A phenylalanine lay among the leucines and methionines of a largely helical site on the target, a MarR family protein, and both CDR1 and CDR3 of a 119-residue nanobody reached toward its ring. All structures and binding outcomes described here were computed, and none was measured in the laboratory. Numbering runs sequentially along each chain and follows no antibody convention.

Target sequence: MIAQSEGLPRIAGRVLAMLLYDGERVSFGQLAEALQVSRGSVSSSVRMLESQQLIKRVAIAGDRQDYFQMVDDAFANMVEAAVTRARRAAADIEESLHGIPASEQGPRDRVAGYAAYYRAMGDGLDATAKTLRKS

Starting nanobody: QVKLQESGGGLVQPGESLTLSCAVSVRLFILFSVGWYRQAPGKQREMVASINIGGITNYLDSVKGRFTVSRDNTKNTVKLQMNSLKPEDTAIYYCNARINLQFLEGNYWGQGTQVTVSS

Predicted complex (target, then binder):
């Protein structure tokens, strides 16, 4: 029991890694066997990844099993989600700056610095996402 | 399998320069934060310079203005230009590549390259 416990996001990450390495398509059974986790954990992980548009179910002619495959541009989608989060953080921090009196130079400079960091991160991540989509 | 291979270490005099290079054998290198750490005898490993996935660089205070980290996403390499070297920069320098996206985590290290600045 203790040796088998992993958080759901970590199991989902192992599913993604397996799809990245083993290529085009893997079955539900292959995931459970290779990852050495319960079928319930596999089911929950693939549903989470599907809801995030990172993997999709595919059928193979003559085979009744469900197979899973990376969605095209899955990594670009993941980086774009990070852009959104960074830009939202920057905007929230910038808004809080309005609540600091102009006479409070030190606190204002520190808050402005945090906002600038997140703004720069969002811009860099956006450039990375654009690079991934061109390939 | 992820491989990181450092090169460029050696013995130099104070005030001289070295360029460290790291070849990073990974798919999707652009998704990784990369950088350099160092460890002197009897001390903890410390971050020297890094470039995150968003392109933001960070430096250890004692090397700011002397060291420059850069990356080449077409050649999958990370470089550390070390200028004005001092005896206290003597250490084993390790290349690091780290990925931390939603659901996907990894942290990879090279074997290290020795930099020795004579006293």
């Amino acid at each position: 029991m203790i040796a088998q416990s992993e958080g759901l996001p970590r199991i989902a990450g192992r599913v993604l890694a397996m799809l990245l390495y083993d290529g085009e398509r893997v079955s539900f059974g292959q995931l459970a066997e290779a990852l050495q986790v319960s079928r319930g954990s596999v089911s929950s992980s693939v549903r989470m990844l599907e809801s995030q548009q990172l993997i999709k179910r595919v059928a193979i002619a003559g085979d009744r099993q469900d197979y899973f495959q990376m969605v095209d541009d899955a990594f670009a989608n993941m980086v774009e989600a990070a852009v959104t989060r960074a830009r939202r953080a920057a905007a929230d921090i910038e808004e809080s700056l309005h609540g600091i009196p102009a006479s409070e130079q030190g606190p204002r400079d520190r808050v402005a610095g945090y906002a600038a960091y997140y703004r720069a991160m969002g811009d860099g991540l956006d450039a990375t996402a654009k690079t991934l989509r061109k390939s | 399998q992820v491989k990181l291979q450092e090169s460029g270490g050696g013995l130099v005099q104070p005030g001289e320069s070295l360029t460290l290079s790291c070849a990073v054998s990974v798919r999707l290198f652009i998704l990784f934060s990369v950088g350099w750490y160092r460890q002197a005898p009897g001390k903890q490993r410390e971050m020297v310079a890094s470039i995150n996935i968003g392109g933001i660089t960070n430096y250890l205070d004692s090397v700011k203005g002397r060291f420059t980290v850069s990356r080449d996403n077409t050649k999958n390499t990370v470089k550390l230009q070390m200028n004005s070297l001092k005896p206290e920069d003597t250490a084993i320098y390790y290349c690091n590549a780290r990925i931390n996206l939603q659901f996907l985590e990894g942290n990879y290290w090279g074997q290290g390259t020795q930099v020795t600045v004579s006293s």

In the starting model, the binder's Leu28, Leu31 and Leu104 met that ring, the target's Phe75. CDR1 also reached target Leu20 and the stretch from Thr128 to Leu132, while CDR2 lay along the helical surface from Tyr117 to Thr128. In CDR3, Phe103 sat among target Pro9, Leu16, Met48, Gln52 and Leu54. Every substitution was made in the binder, on the best design so far.

For this binder, p.Arg27Val together with p.Ile30Tyr severely hindered predicted binding. In CDR1, Arg27 had donated a hydrogen bond to the backbone of target Leu20, and Ile30 had rested on target Thr128, Thr131 and Leu132. Valine cannot make that side-chain bond, and tyrosine may have been too bulky. The mutant could not be placed reliably, however, and neither substitution could be blamed alone.

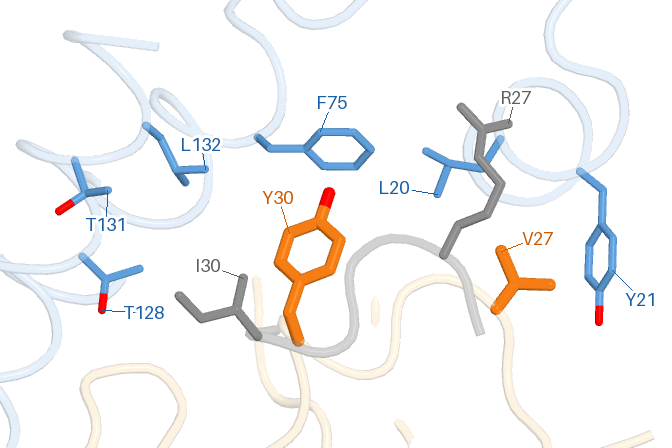
Substitutions p.Arg27Val and p.Ile30Tyr near target Leu20, Phe75, Thr128 and Leu132, with old side chains gray, new ones orange and target residues blue. Dashes in these pictures mark polar contacts in a single prediction; the text goes by what most predictions agree on, which may be fewer bonds.

With p.Ile53Asn and p.Phe103Asp, the modelled association deteriorated sharply, and no dependable arrangement emerged. Ile53 of CDR2 had lain against target Leu125, with a backbone hydrogen bond to Thr128. Phe103 had occupied its mostly nonpolar pocket, with a backbone hydrogen bond to target Gly13. Both replacements put polar groups where hydrocarbon had been, probably at a cost in lost hydration, though their shares were not separable.

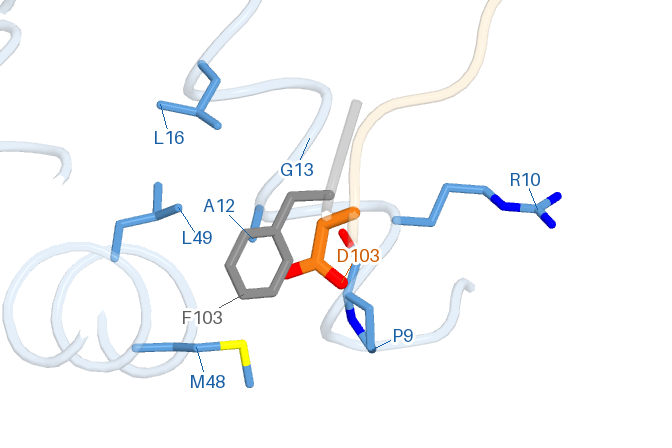
Substitution p.Phe103Asp, overlaid on the earlier pose, beside target Pro9, Gly13, Leu16 and Met48.

In predicted binding, p.Ile30Leu left the binder on par with the starting design. Leucine covered the same target residues, Thr128, Thr131 and Leu132, and the binder's Val2 gained a contact with target Tyr21. The patch apparently accepted either branching pattern in an aliphatic side chain of this size. Ile30 was retained.

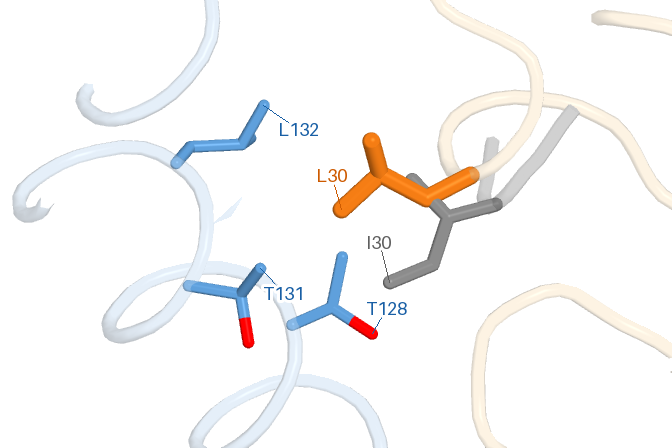
Substitution p.Ile30Leu against target Thr128, Thr131 and Leu132.

Substitution p.Leu101Val yielded a mutant predicted to grip the target far less firmly, with no well-defined bound position. Leu101 of CDR3 had only grazed target Met78, too little to explain so large a loss. The shorter, β-branched valine may have disturbed the loop that presented Phe103 and Leu104.

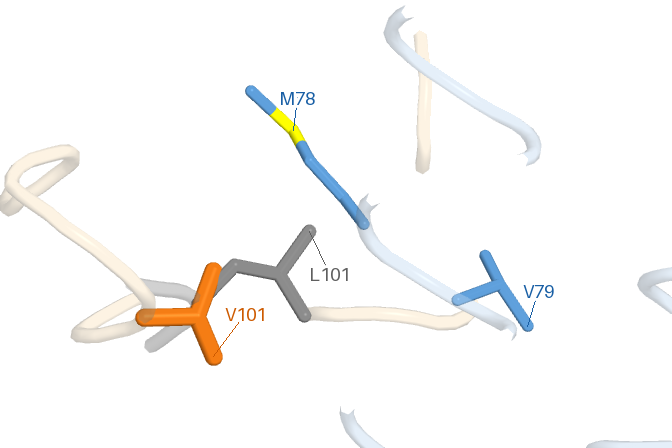
Substitution p.Leu101Val near target Met78 and Val79.

The pair p.Leu28Ala and p.Leu104Glu seemed to hurt computed binding badly, leaving the mutant's placement uncertain. Both leucines had pressed on target Phe75, and Leu28 on Leu20 as well. Alanine removed most of one nonpolar side chain, while glutamate brought a charge toward the aromatic ring. Either could have undermined this hydrophobic cluster.

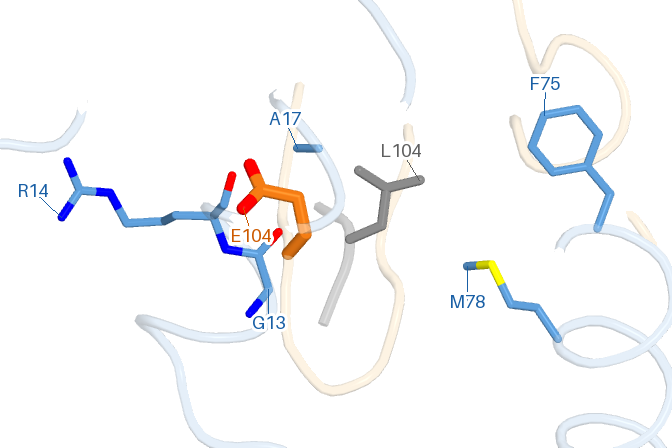
Substitution p.Leu104Glu near target Arg14, Ala17, Phe75 and Met78.

On its own, p.Ile53Arg lowered predicted binding steeply, and no convincing complex formed in the model. A long, charged side chain had replaced the compact hydrocarbon lying on target Leu125. Like the earlier mutant containing asparagine here, this result was consistent with a need for a nonpolar residue.

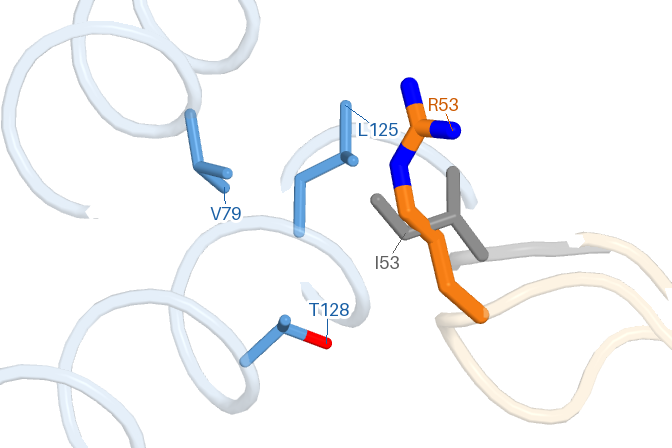
Substitution p.Ile53Arg, overlaid on the earlier pose, near target Val79, Leu125 and Thr128.

Next door in CDR2, p.Gly54Thr hindered predicted binding. Gly54 had skimmed target Ala120, Met121, Gly124 and Leu125, and the mutant could not be positioned with any certainty. A glycine facing a helix glycine allows two backbones to approach closely, so threonine may have lacked room. It may also have resisted a backbone conformation that glycine adopts easily.

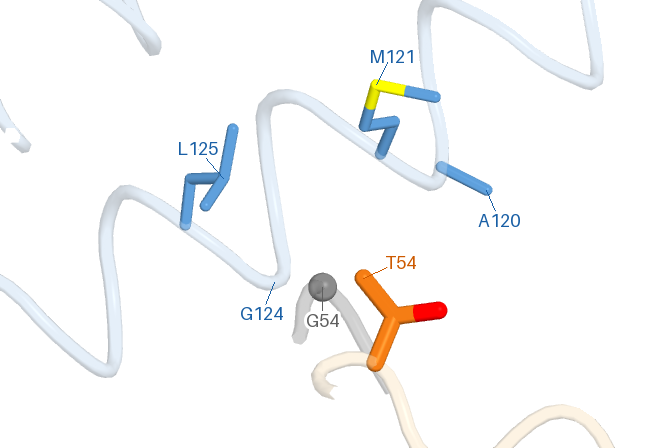
Substitution p.Gly54Thr facing target Ala120, Met121, Gly124 and Leu125.

With p.Leu31Ile, the modelled association improved, and this mutant became the best design so far. Isoleucine kept the CDR1 contacts with target Phe75 and Leu132, while the binder's Val2 and Val26 both came against target Tyr21. Since residue 31 had the same partners as before, the gain may have reflected a subtle reseating of the loop by the β-branched side chain.

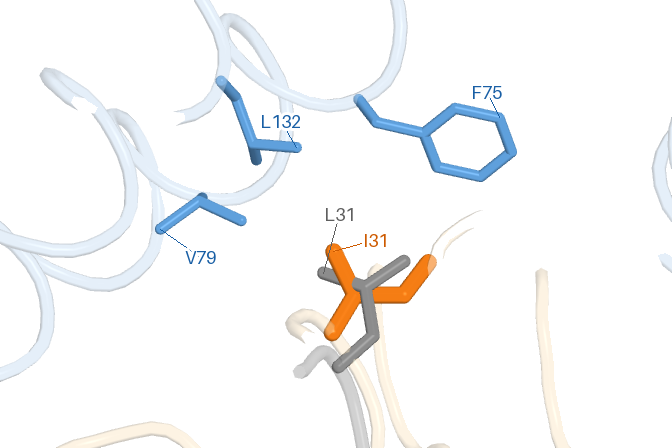
Substitution p.Leu31Ile among target Phe75, Val79 and Leu132.

In predicted binding, p.Arg27Trp made the binder superior to the best design so far, and it was carried forward alongside Ile31. In the preceding model, Arg27 had merely brushed target Leu19 and Leu20. Tryptophan lay against Leu20, Tyr21 and Phe75, where its broad indole presumably buried more nonpolar surface.

The surrounding contacts shifted as well. Binder Leu28 gained target Leu132 and binder Leu104 gained Met78, whereas Ile31 lost Leu132, and Val2 and Val26 left Tyr21.

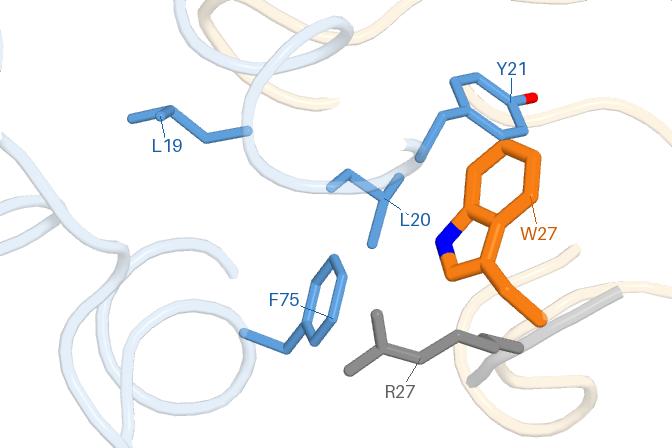
Substitution p.Arg27Trp beside target Leu19, Leu20, Tyr21 and Phe75.

Substitution p.Phe103Gln gave a mutant expected to hold the target much more weakly than the best design so far, and its docking was unresolved. The phenyl ring had been surrounded by target Ala12, Met48, Leu49, Gln52 and Leu54. A flexible amide was probably a poor filling for this largely hydrophobic pocket. Because it was made alone, this substitution showed the importance of Phe103 more directly than the earlier pair had.

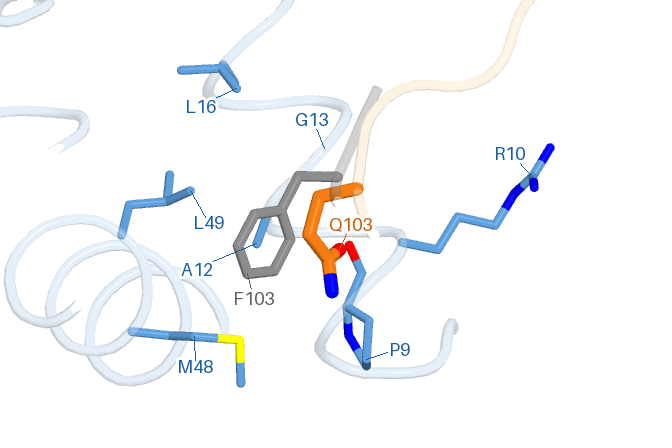
Substitution p.Phe103Gln, overlaid on the earlier pose, among target Pro9, Ala12, Leu16, Met48 and Leu49.

Substitution p.Gly54Phe appeared to hurt computed binding greatly, and no trustworthy complex was obtained. Glycine had made only light contact with target Gly124 and Leu125. A phenyl ring could in principle have added hydrophobic contact, but this result and that for threonine suggested that the position had little tolerance for a side chain.

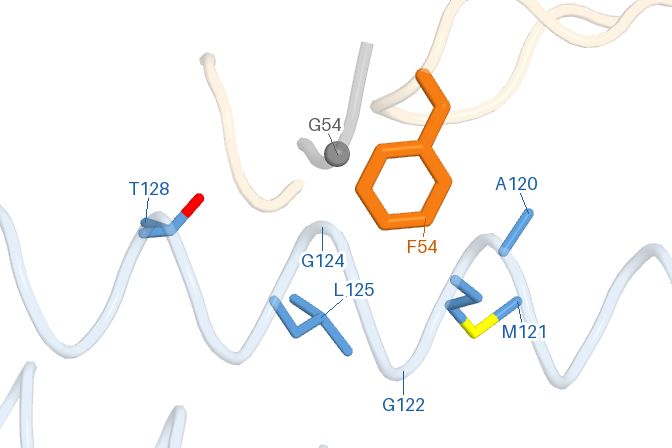
Substitution p.Gly54Phe facing target Met121, Gly124, Leu125 and Thr128.

In the same loop, p.Asn52Leu kept predicted binding about steady. The binder's Asn52 had rested against target Met121, whereas leucine only glanced off Tyr117 and Met121. The amide seemed dispensable, but the added hydrocarbon found little to bury. The substitution was not adopted from this mutant.

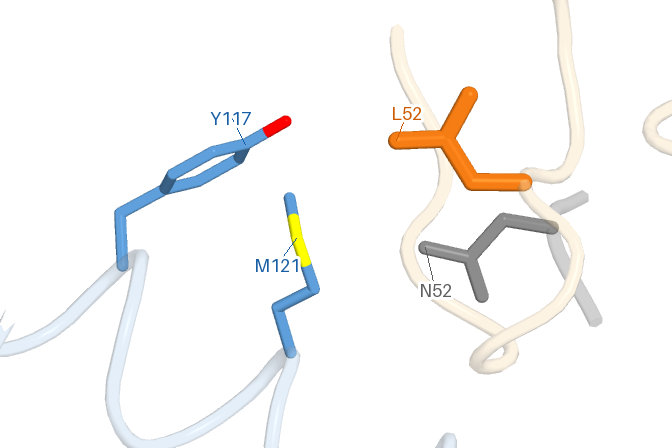
Substitution p.Asn52Leu near target Tyr117 and Met121.

For this binder, p.Asn52Leu combined with p.Gly106Leu helped predicted binding, and both were carried forward. Leu52 again only grazed target Tyr117 and Met121, and residue 106 of CDR3 had no consistent target contact as either glycine or leucine. Elsewhere, binder Ile31 regained target Leu132, and binder Ile53 settled against Thr128.

Since p.Asn52Leu alone had been neutral, the comparison pointed to Leu106, acting by itself or together with Leu52. Replacing a flexible glycine may have steadied CDR3, although the contacts did not establish this.

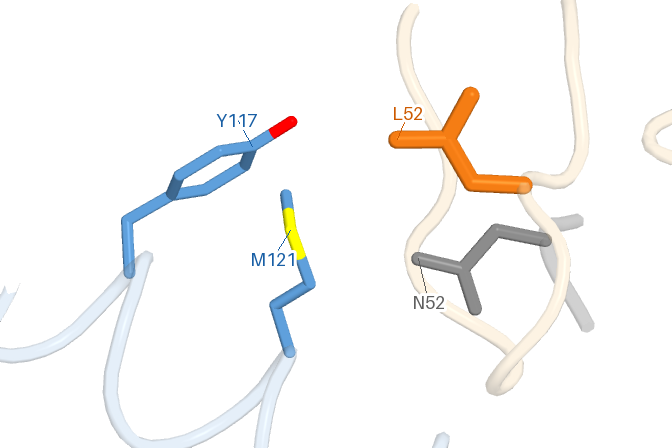
Substitution p.Asn52Leu, as modelled in the double mutant, near target Tyr117 and Met121.

With p.Gly54Tyr and p.Phe103Tyr, the modelled association deteriorated greatly. Gly54 had lightly touched target Gly124, Leu125 and Thr128. Tyr54 formed a hydrogen bond to target Tyr117 and lay on Met121, Gly124 and Leu125, but the binder's Ile56 lost Ala120 and Met121. Tyr103 kept target Leu49, Gln52 and Leu54 while losing Pro9, Ala12 and Met48.

The new ring at 54 may have displaced CDR2, and the hydroxyl at 103 may have prevented full seating in the pocket. The two effects could not be separated, but a new hydrogen bond evidently did not guarantee a better design.

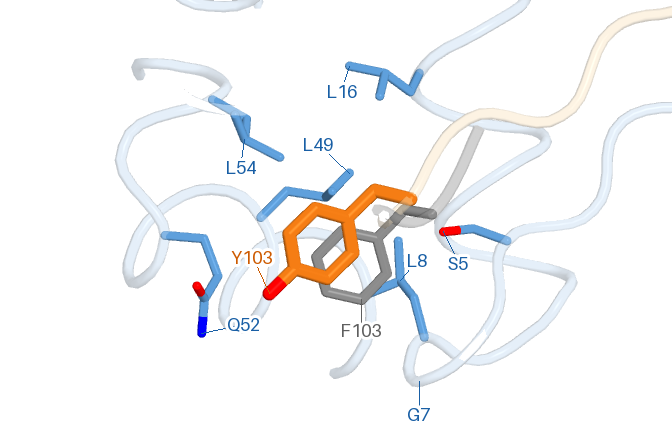
Substitution p.Phe103Tyr among target Leu16, Leu49, Gln52 and Leu54.

In predicted binding, p.Leu52Trp with p.Leu104Val made the binder far inferior to the best design so far. Trp52 lay against target Met121, which leucine had only brushed. Val104 kept target Met78 but exchanged Ala17 for Leu16. Binder Trp27 gained target Tyr21, binder Gln102 met Arg85, and binder Glu105 formed a backbone hydrogen bond with Pro9, which Phe103 no longer touched.

These shifts suggested that CDR3 had moved to a less favorable position. The contacts did not readily explain the size of the loss, nor which substitution caused it.

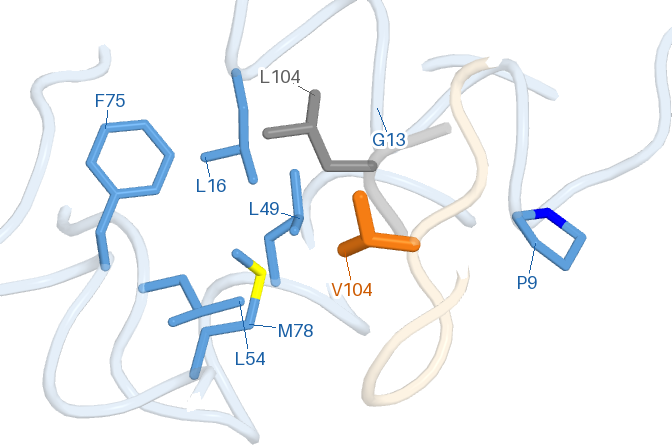
Substitution p.Leu104Val near target Leu16, Phe75 and Met78.

Substitution p.Gly54Leu yielded a mutant predicted to grip far less firmly, with no reliable placement on the target. Leucine replaced a glycine that had just reached target Gly124, Leu125 and Thr128. Polar, aromatic and aliphatic replacements had all fared poorly here, which implicated crowding or backbone geometry more than any particular chemistry.

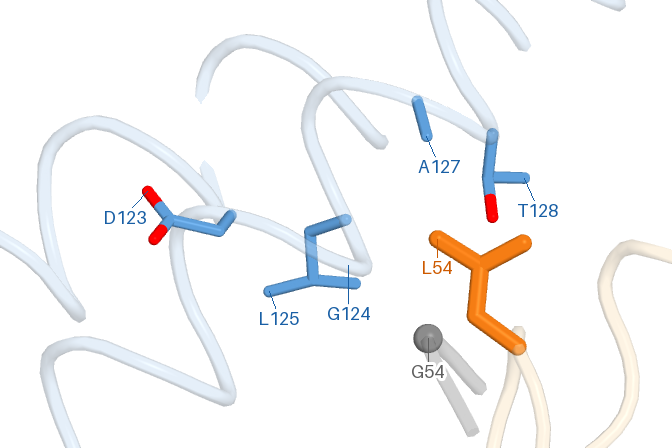
Substitution p.Gly54Leu, overlaid on the earlier pose, facing target Gly124, Leu125 and Thr128.

The best design overall carried p.Arg27Trp, p.Leu31Ile, p.Asn52Leu and p.Gly106Leu. Its predicted binding was far better than that of the starting nanobody, although the modelled interface was only moderately certain.

Final nanobody: QVKLQESGGGLVQPGESLTLSCAVSVWLFIIFSVGWYRQAPGKQREMVASILIGGITNYLDSVKGRFTVSRDNTKNTVKLQMNSLKPEDTAIYYCNARINLQFLELNYWGQGTQVTVSS

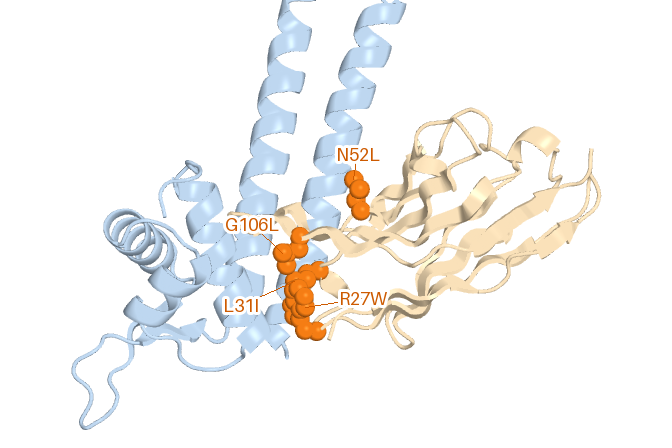
The final complex, with the target pale blue, the binder pale orange and the side chains that differ from the start shown as orange spheres.

The predictions favored a binder that met this target with closely fitted hydrophobic side chains on all three loops. In CDR1, they favored a large aromatic at 27 against target Leu20 and Phe75, with Leu28 and Ile31 bridging Phe75 and Leu132. Either isoleucine or leucine served at 30, beside target Thr128 and Thr131. In CDR2, the favored arrangement put Ile53 on target Leu125 and Thr128, Ile56 on Tyr117, Ala120 and Met121, and a glycine at 54 opposite Gly124.

In CDR3, the predictions favored Phe103 in the pocket formed by target Pro9, Ala12, Met48, Leu49, Gln52 and Leu54. It was flanked by leucines at 101 and 104 on Met78, though 104 was changed only in pairs. Leucine at 106, tested only alongside Leu52, appeared to help indirectly. The predictions disfavored polar or charged residues at 53 and 103, shortening Leu101 to valine, and every side chain tried at 54.